Substitutions in a nanobody designed against ribonuclease 3

The target is ribonuclease 3 from Chloroflexota, possibly a single domain of the protein: MNEYNKIEKKLNLSFKNLKLLESALNHSSLKNDNALIQSNEILEFIGDSVMYFIISEYIYINDKEQITSGDMSIIRSNIISNETFGMFAKKIHLDKHIKISKGQNKIGISDLMLSNCFEALIGAIYIDSNLENVKKFIFDNFKIEIHDLFSKRPIKNEKMLANESRQKN

The starting nanobody, numbered sequentially along its chain, is: EVQLVESGGGLVQPGGSLRLSCAASGGTSSSNVMGWFRQAPGKEREFVAAIISTDGSTAYADSVKGRFTISADNSKNTAYLQMNSLKPEDTAVYYCAKKRESKSFDWGQGTLVTVSS

Computed backbone of the complex, before any changes:
């Protein structure tokens, strides 16, 4: 059995093109070992933009107070962050599935790598199917976390709060 | 921060061709991915094409495969989108994008492509 068939079942996904899932899990460090490997940078790029649109729509639809564009940007930045996407990646165990070079393995898997891998997975689902299936995957798995982050509005993410605290001191 | 300047949009008849350009300037980027998105009136912005400028790897939306070709000129820090066999459904504002180190994009202003008989 292909290991990616096992992974997609754990994620409750069904890829038409399993090579997209494979590519999403390939960290760019693998190109150091084999330059022909399809790594996840383009899927990450696509996934980032897809998440931007999904979360912006979520905020708009659920806004009962007609928040400003500035407030929308703050709320969106809290949800669309390396911290949040790293948490999402860990919740669905992407740390167990990401493929990295031997050299990178000695350094380890960073939260940024997990965050980027999460976006690449989103990009892969989008390319293999459509935006509506991405929305279903996102809200089936993370609606509680997204709702919690939205409900703290207007808020700043931990990085923004930490930076502001340092600047005020 | 990266500034993106798009050009090459216009009015063209069905079956025609256009070549879009996106020149990036300023700032430093940890990502070598540039791409194109488009937005038709009343529709969501959608992915069109992307390229990794360092190794030439590309991806395309299914709706444009075989008709559109993305390329890059690293010496000019510019991406190109050759659009052939254009259809009325390709009518949209085309946005160039480049990913930052954070979870944000630099976007161009957009260039209008109108395919009309």
């Amino acid at each position: 059995m292909n290991e990616y068939n096992k992974i997609e079942k754990k994620l409750n996904l069904s890829f038409k093109n399993l090579k997209l899932l494979e590519s999403a899990l390939n960290h760019s460090s693998l190109k150091n070992d084999n330059a022909l490997i399809q790594s996840n940078e383009i899927l990450e790029f696509i996934g980032d933009s897809v998440m931007y649109f999904i979360i912006s729509e979520y905020i708009y639809i659920n806004d009962k107070e007609q928040i400003t564009s500035g407030d929308m940007s703050i709320i969106r930045s809290n949800i669309i962050s390396n911290e949040t996407f790293g948490m999402f990646a860990k919740k669905i165990h992407l740390d167990k599935h990401i493929k990295i070079s031997k050299g990178q393995n000695k350094i380890g898997i960073s939260d940024l790598m997990l965050s980027n891998c999460f976006e690449a997975l989103i990009g892969a689902i989008y390319i293999d199917s459509n935006l509506e299936n991405v929305k279903k995957f996102i809200f089936d798995n993370f609606k509680i976390e997204i709702h919690d982050l939205f409900s703290k509005r207007p808020i700043k993410n931990e990085k923004m709060l930490a930076n502001e605290s340092r600047q005020k001191n | 921060e990266v500034q993106l300047v798009e050009s090459g949009g216009g009015l063209v008849q069905p079956g025609g061709s256009l070549r879009l350009s996106c020149a990036a300037s300023g700032g430093t980027s940890s990502s070598n991915v540039m791409g194109w998105f488009r937005q038709a009136p009343g529709k969501e912005r959608e992915f069109v094409a992307a390229i990794i400028s360092t190794d030439g790897s590309t991806a395309y939306a299914d709706s444009v495969k075989g008709r559109f070709t993305i390329s890059a000129d690293n010496s000019k820090n510019t991406a190109y989108l050759q659009m052939n066999s254009l259809k009325p459904e390709d009518t949209a504002v085309y946005y160039c994008a480049k990913k930052r180190e954070s979870k944000s994009f630099d976007w161009g202003q957009g260039t209008l492509v109108t395919v009309s008989s």

All structures and binding effects described here are computed, and only experiments could confirm them.

The first step, D55->T + K99->R + F105->Y, leaves predicted affinity about where it was. In CDR2, D55 forms a salt bridge with target K31, whereas the neutral threonine rests against target Q38. In CDR3, K99 pairs with the target's acidic E44, D48 and E119. Arginine keeps only the E44 bridge and takes over a hydrogen bond to target N116 from binder K103. Y105 retains the phenylalanine's contacts with target D48 and S49 but leaves target F45. The gains may offset the losses, and the starting sequence remains the working design.

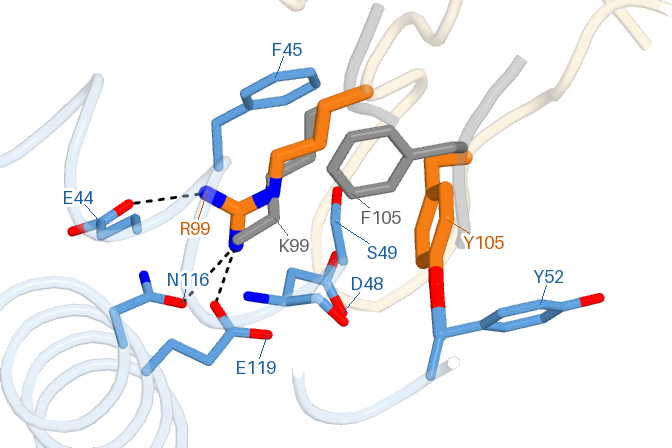
K99->R and F105->Y near target E44, F45, D48, S49, N116 and E119, with old side chains in gray, new ones in orange and target residues in blue. Dashes in these pictures mark polar contacts in a single prediction; some don't hold up in repeat predictions, and the text doesn't count them.

K103->R, in CDR3, is predicted to be harmless but no improvement. The lysine lies along target I80, S81, N82 and F85, hydrogen bonds to target N82, S115 and N116, and forms a salt bridge with target E119. Arginine gives up some packing and the N116 bond but preserves the other polar links, which suggests that either long, positive side chain suits this site. The working design keeps its lysine.

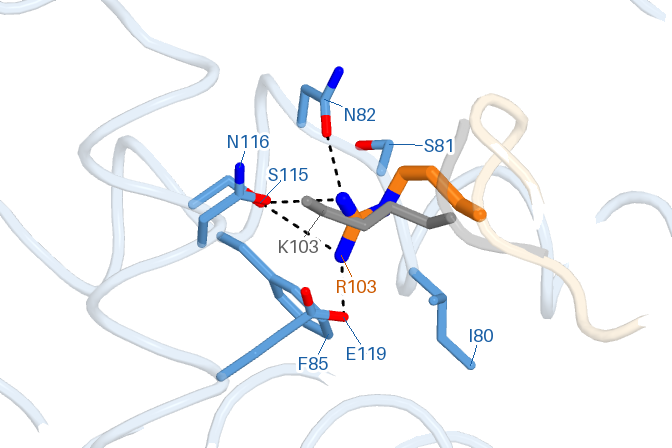
K103->R among target I80, S81, N82, F85, S115, N116 and E119.

With M34->Y in CDR1, predicted affinity again holds steady. Both methionine and tyrosine only graze target F45, so the aromatic ring adds nothing evident to the interface. Binder A97 loses its contact with F45 at no apparent cost. The substitution is not carried forward.

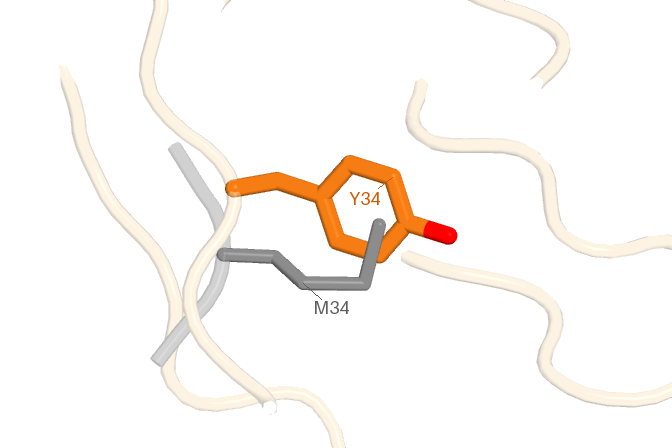
M34->Y, with no target residue near enough to be drawn.

The next step, G35->D, makes predicted affinity fall steeply. G35, also in CDR1, sits at the very edge of contact with target F45, whose ring is surrounded by binder V33, F37, A50 and A97. The variant cannot be placed reliably on the target, so its contacts are unknown. A carboxylate would plausibly be both crowded and poorly hydrated in this nonpolar spot. Glycine stays.

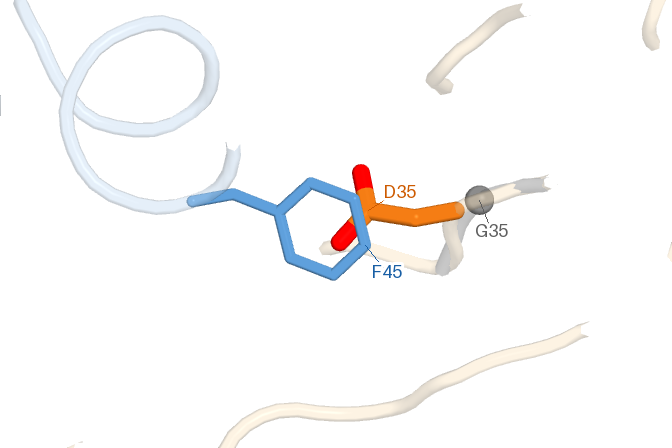
G35->D beside target F45, with the variant overlaid on the working design's pose.

The G35->A variant is predicted to bind more weakly than the working design. The new methyl group does pack against target F45, but binder A50 loses its own contact with that ring, and K99 no longer lies snugly against target E44 and D48. Even a small, nonpolar addition seems to unsettle the surrounding fit, suggesting that glycine's value is the room it leaves. Alanine is set aside.

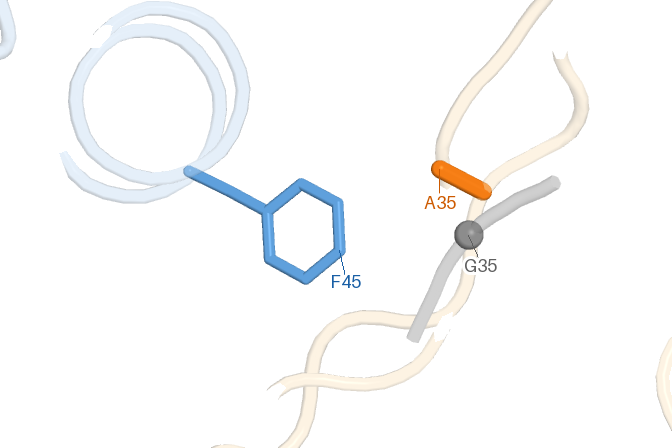
G35->A beside target F45.

A50->L + D55->Y + F105->H is predicted to be very harmful. In the working design, A50 in CDR2 touches target F45, D55 pairs with target K31, and F105 covers target F45, D48 and S49. No dependable pose emerges for the variant. Leucine may crowd F45, tyrosine cannot form the salt bridge, and histidine offers a more polar ring, but their effects cannot be separated. None is retained.

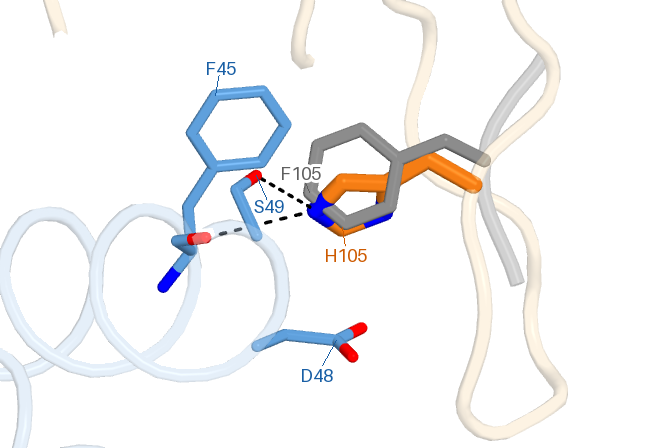
F105->H near target F45, D48 and S49.

Predicted affinity rises with E101->S in CDR3. Neither glutamate nor serine makes a lasting contact with the target, so the contacts do not explain the gain. One possibility is that shedding a negative charge helps the loop approach the target's acidic E44, D48 and E119; another is a change in the loop's preferred shape. S101 enters the working design.

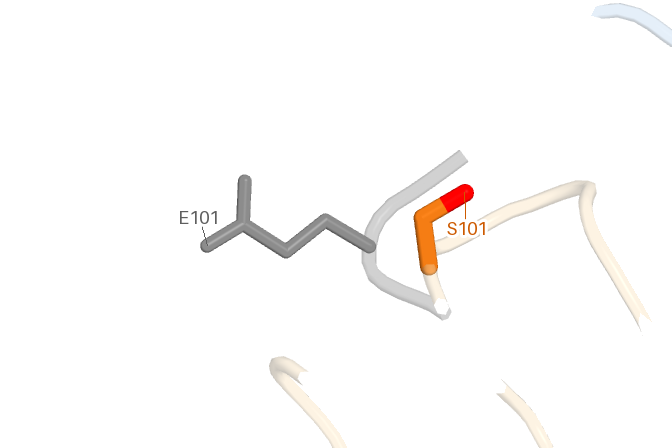
E101->S, with no target residue within drawing range.

Combining V33->I + A50->F + A97->S causes a large fall in predicted affinity. The original residues, one from each CDR, all meet target F45, and V33 also touches target E41. The variant has no trustworthy pose. Extra bulk at 33 and 50 could take up the space that F45 needs, while serine at 97 brings a hydroxyl to a nonpolar contact. Any of these could be responsible, and the working design is unchanged.

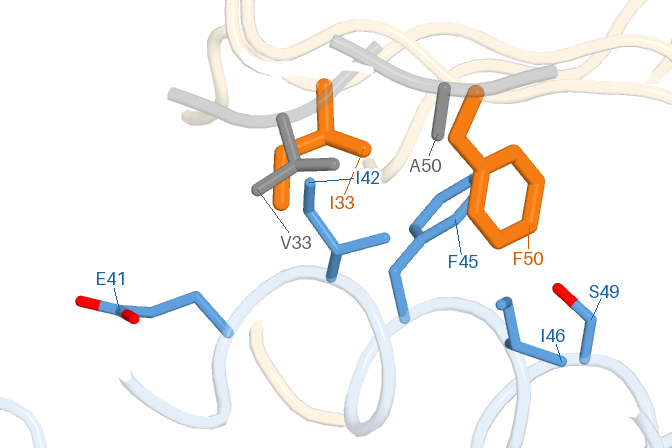
V33->I and A50->F near target E41, I42, F45, I46 and S49.

The variant carrying A50->S + K103->Y + F105->L is predicted to bind far more weakly. It too lacks a reliable placement. Tyrosine cannot reproduce the salt bridge between K103 and target E119, while serine and leucine alter the contacts that A50 and F105 make with target F45. Loss of the charge is a reasonable suspect, although this step does not isolate it. The combination is discarded.

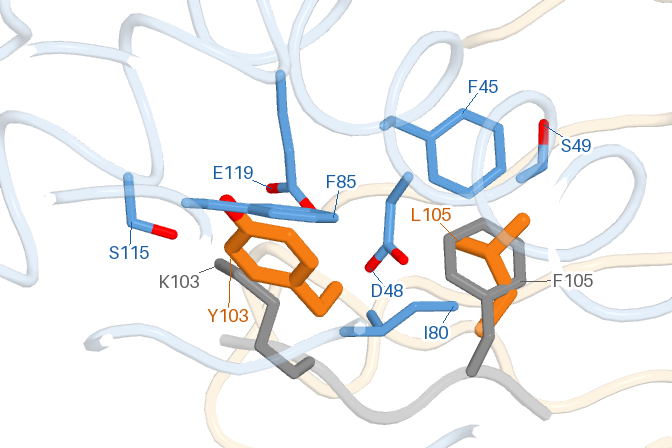
K103->Y and F105->L near target F45, D48, S49, I80, F85, S115 and E119, overlaid on the working design's pose.

S104->G, in CDR3, is predicted to be harmful. Serine scarcely reaches target D48, whereas glycine forms a backbone hydrogen bond to it, and binder A97 slips off target F45. The contacts give no clear reason for the decline, since the same A97 contact was lost harmlessly with M34->Y. With the rest of the loop as it stands, glycine's flexibility may cost more than the new bond returns. The working design retains serine.

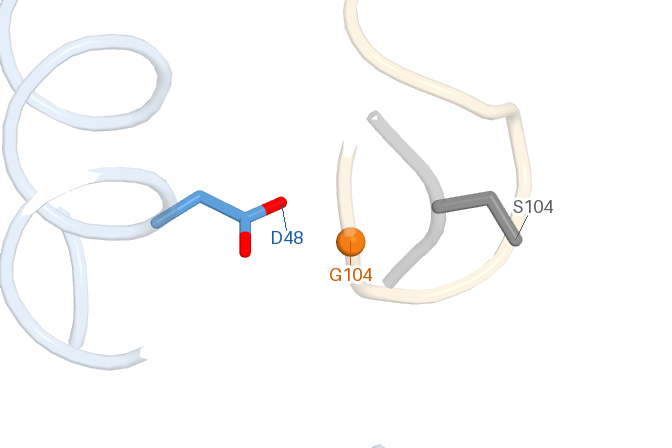
S104->G next to target D48.

With K103->R + S104->G + F105->S, predicted affinity rises sharply. R103 keeps the salt bridge to target E119 and the hydrogen bonds to target N82 and S115, though it loses contact with target F85 and N116. G104 again bonds to target D48 through its backbone. S105 exchanges the phenylalanine's packing on target F45, D48 and S49 for a hydrogen bond to D48. Meanwhile, binder K99 releases target D48 and E119 but holds target E44.

The target's D48 carboxylate thus has small hydrogen-bonding partners where an aromatic ring used to lie, which may suit it better. Alone, K103->R was neutral and S104->G unfavorable, but F105->S is untested by itself, so the gain could come from that serine or from cooperation along the loop. All three substitutions join the working design.

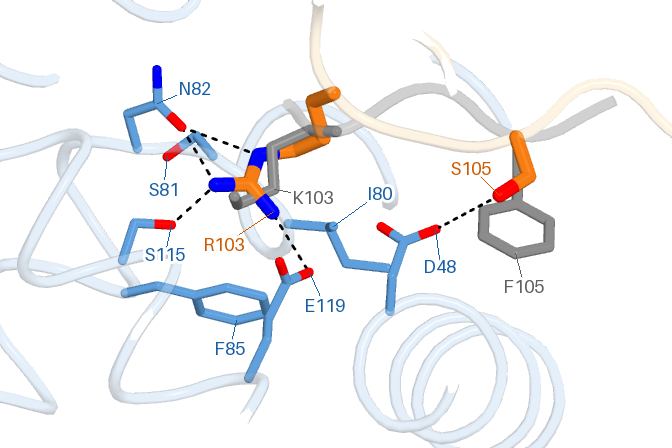
K103->R and F105->S near target D48, I80, S81, N82, F85, S115 and E119.

D55->L + A97->I + R103->E sends predicted affinity far below that of the working design, leaving no credible pose. Leucine removes the charge that pairs with target K31, and isoleucine adds branched bulk beside target F45. Glutamate puts a negative charge where arginine paired with target E119, so repulsion is a likely contributor, though the substitutions are not tested separately. None is adopted.

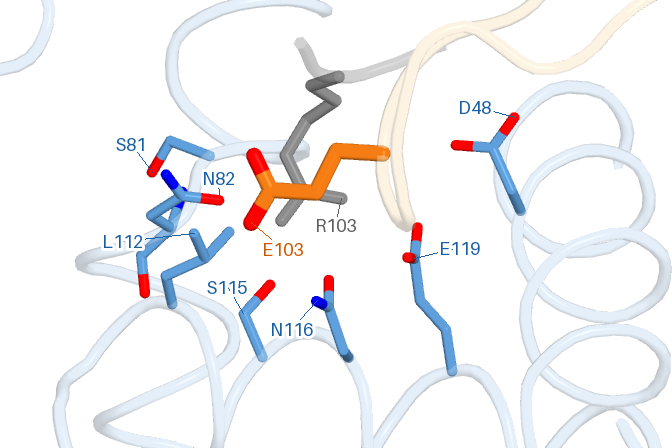
R103->E near target D48, S81, N82, S115, N116 and E119, overlaid on the working design's pose.

For G35->I, the prediction is much weaker binding. Glycine only brushes target F45, and with isoleucine the complex cannot be modelled with confidence. A hydrophobic side chain would ordinarily suit a phenylalanine neighbor, so this result points to a shortage of space, or to a backbone that needs glycine. G35 is kept.

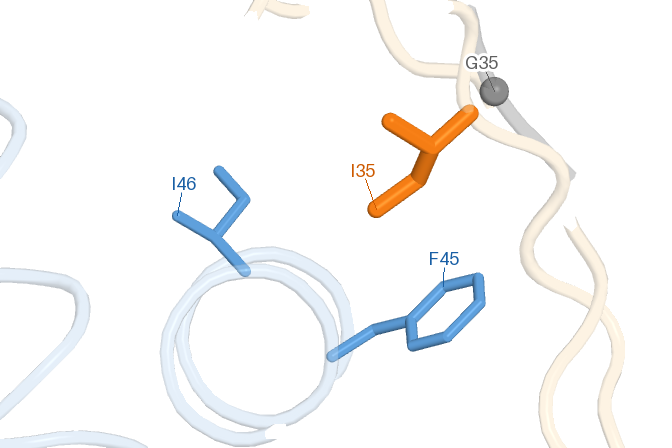
G35->I beside target F45 and I46.

G35->W is also predicted to be strongly harmful, and again yields no secure pose. Aromatic stacking on target F45 is conceivable, but an indole is unlikely to fit where even a methyl group disturbs its neighbors. The working design stays as it is.

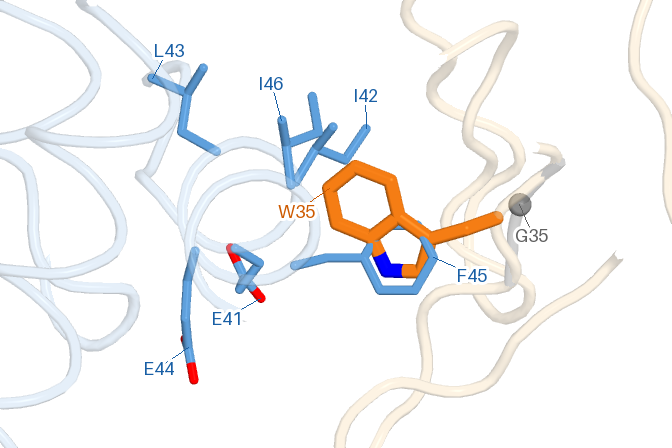
G35->W near target E41, I42, E44, F45 and I46, overlaid on the working design's pose.

Predicted affinity falls a long way with I52->W + A97->M + K99->M. In the working design, I52 in CDR2 lies against target E41 and I42, A97 touches target F45, and K99 packs beside that ring while pairing with target E44. The variant's position is too uncertain to read contacts from. Added bulk at 52 and 97 and the missing charge at 99 are all possible causes, and the set is not retained.

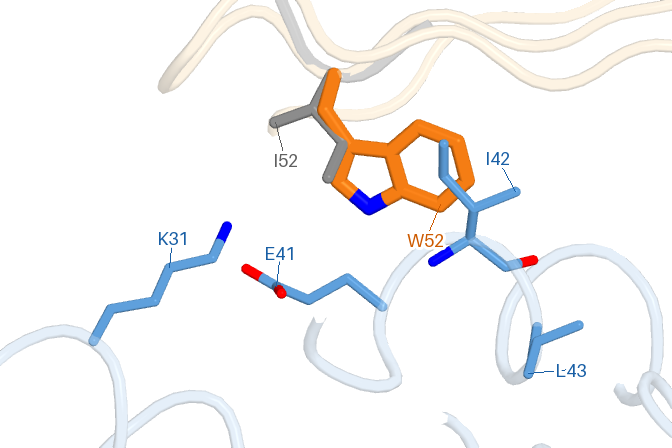
I52->W near target K31, E41, I42 and L43, overlaid on the working design's pose.

The best design overall carries E101->S + K103->R + S104->G + F105->S and is predicted to bind far more tightly than the start, with a confidently modelled interface: EVQLVESGGGLVQPGGSLRLSCAASGGTSSSNVMGWFRQAPGKEREFVAAIISTDGSTAYADSVKGRFTISADNSKNTAYLQMNSLKPEDTAVYYCAKKRSSRGSDWGQGTLVTVSS

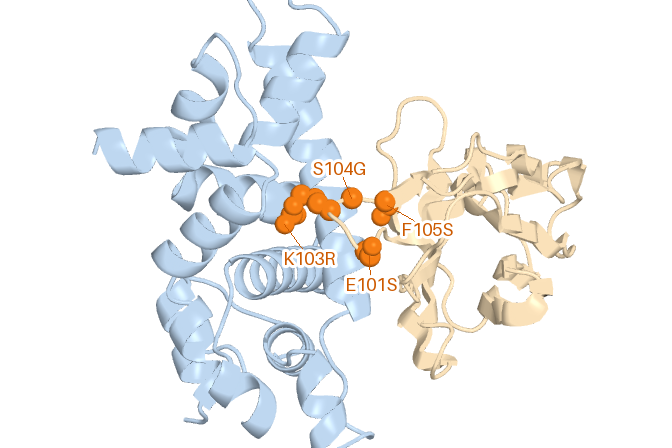
The final complex, with the target in pale blue, the binder in pale orange and side chains that differ from the start as orange spheres.

The predictions favor a binder that leaves room for the target's helical F45 and lines that space with nonpolar surface from V33, F37, A50 and A97. Glycine at 35 is the clearest preference, since every replacement tried is predicted to weaken binding. Small residues at 50 and 97 also appear prudent, although these were changed only in combinations. Around this center, binder I52 and A59 cover target I42, framework F47 meets target I46, Y126 and I127, and framework R45 and W107 rest on target F53. These framework contacts were never varied.

On the target's acidic side, the predictions favor long, positive side chains at 99 and 103, facing target E44 and E119, with 103 also hydrogen bonding to target N82 and S115. They prefer serine to glutamate at 101, and they favor G104 and S105 against target D48 when these come together with R103. D55 complements target K31, though its salt bridge can be lost in a variant of similar predicted affinity. The changes to avoid are any side chain at 35 and, less certainly, added bulk around target F45, loss of positive charge at 99 or 103, and glycine at 104 without the accompanying loop substitutions.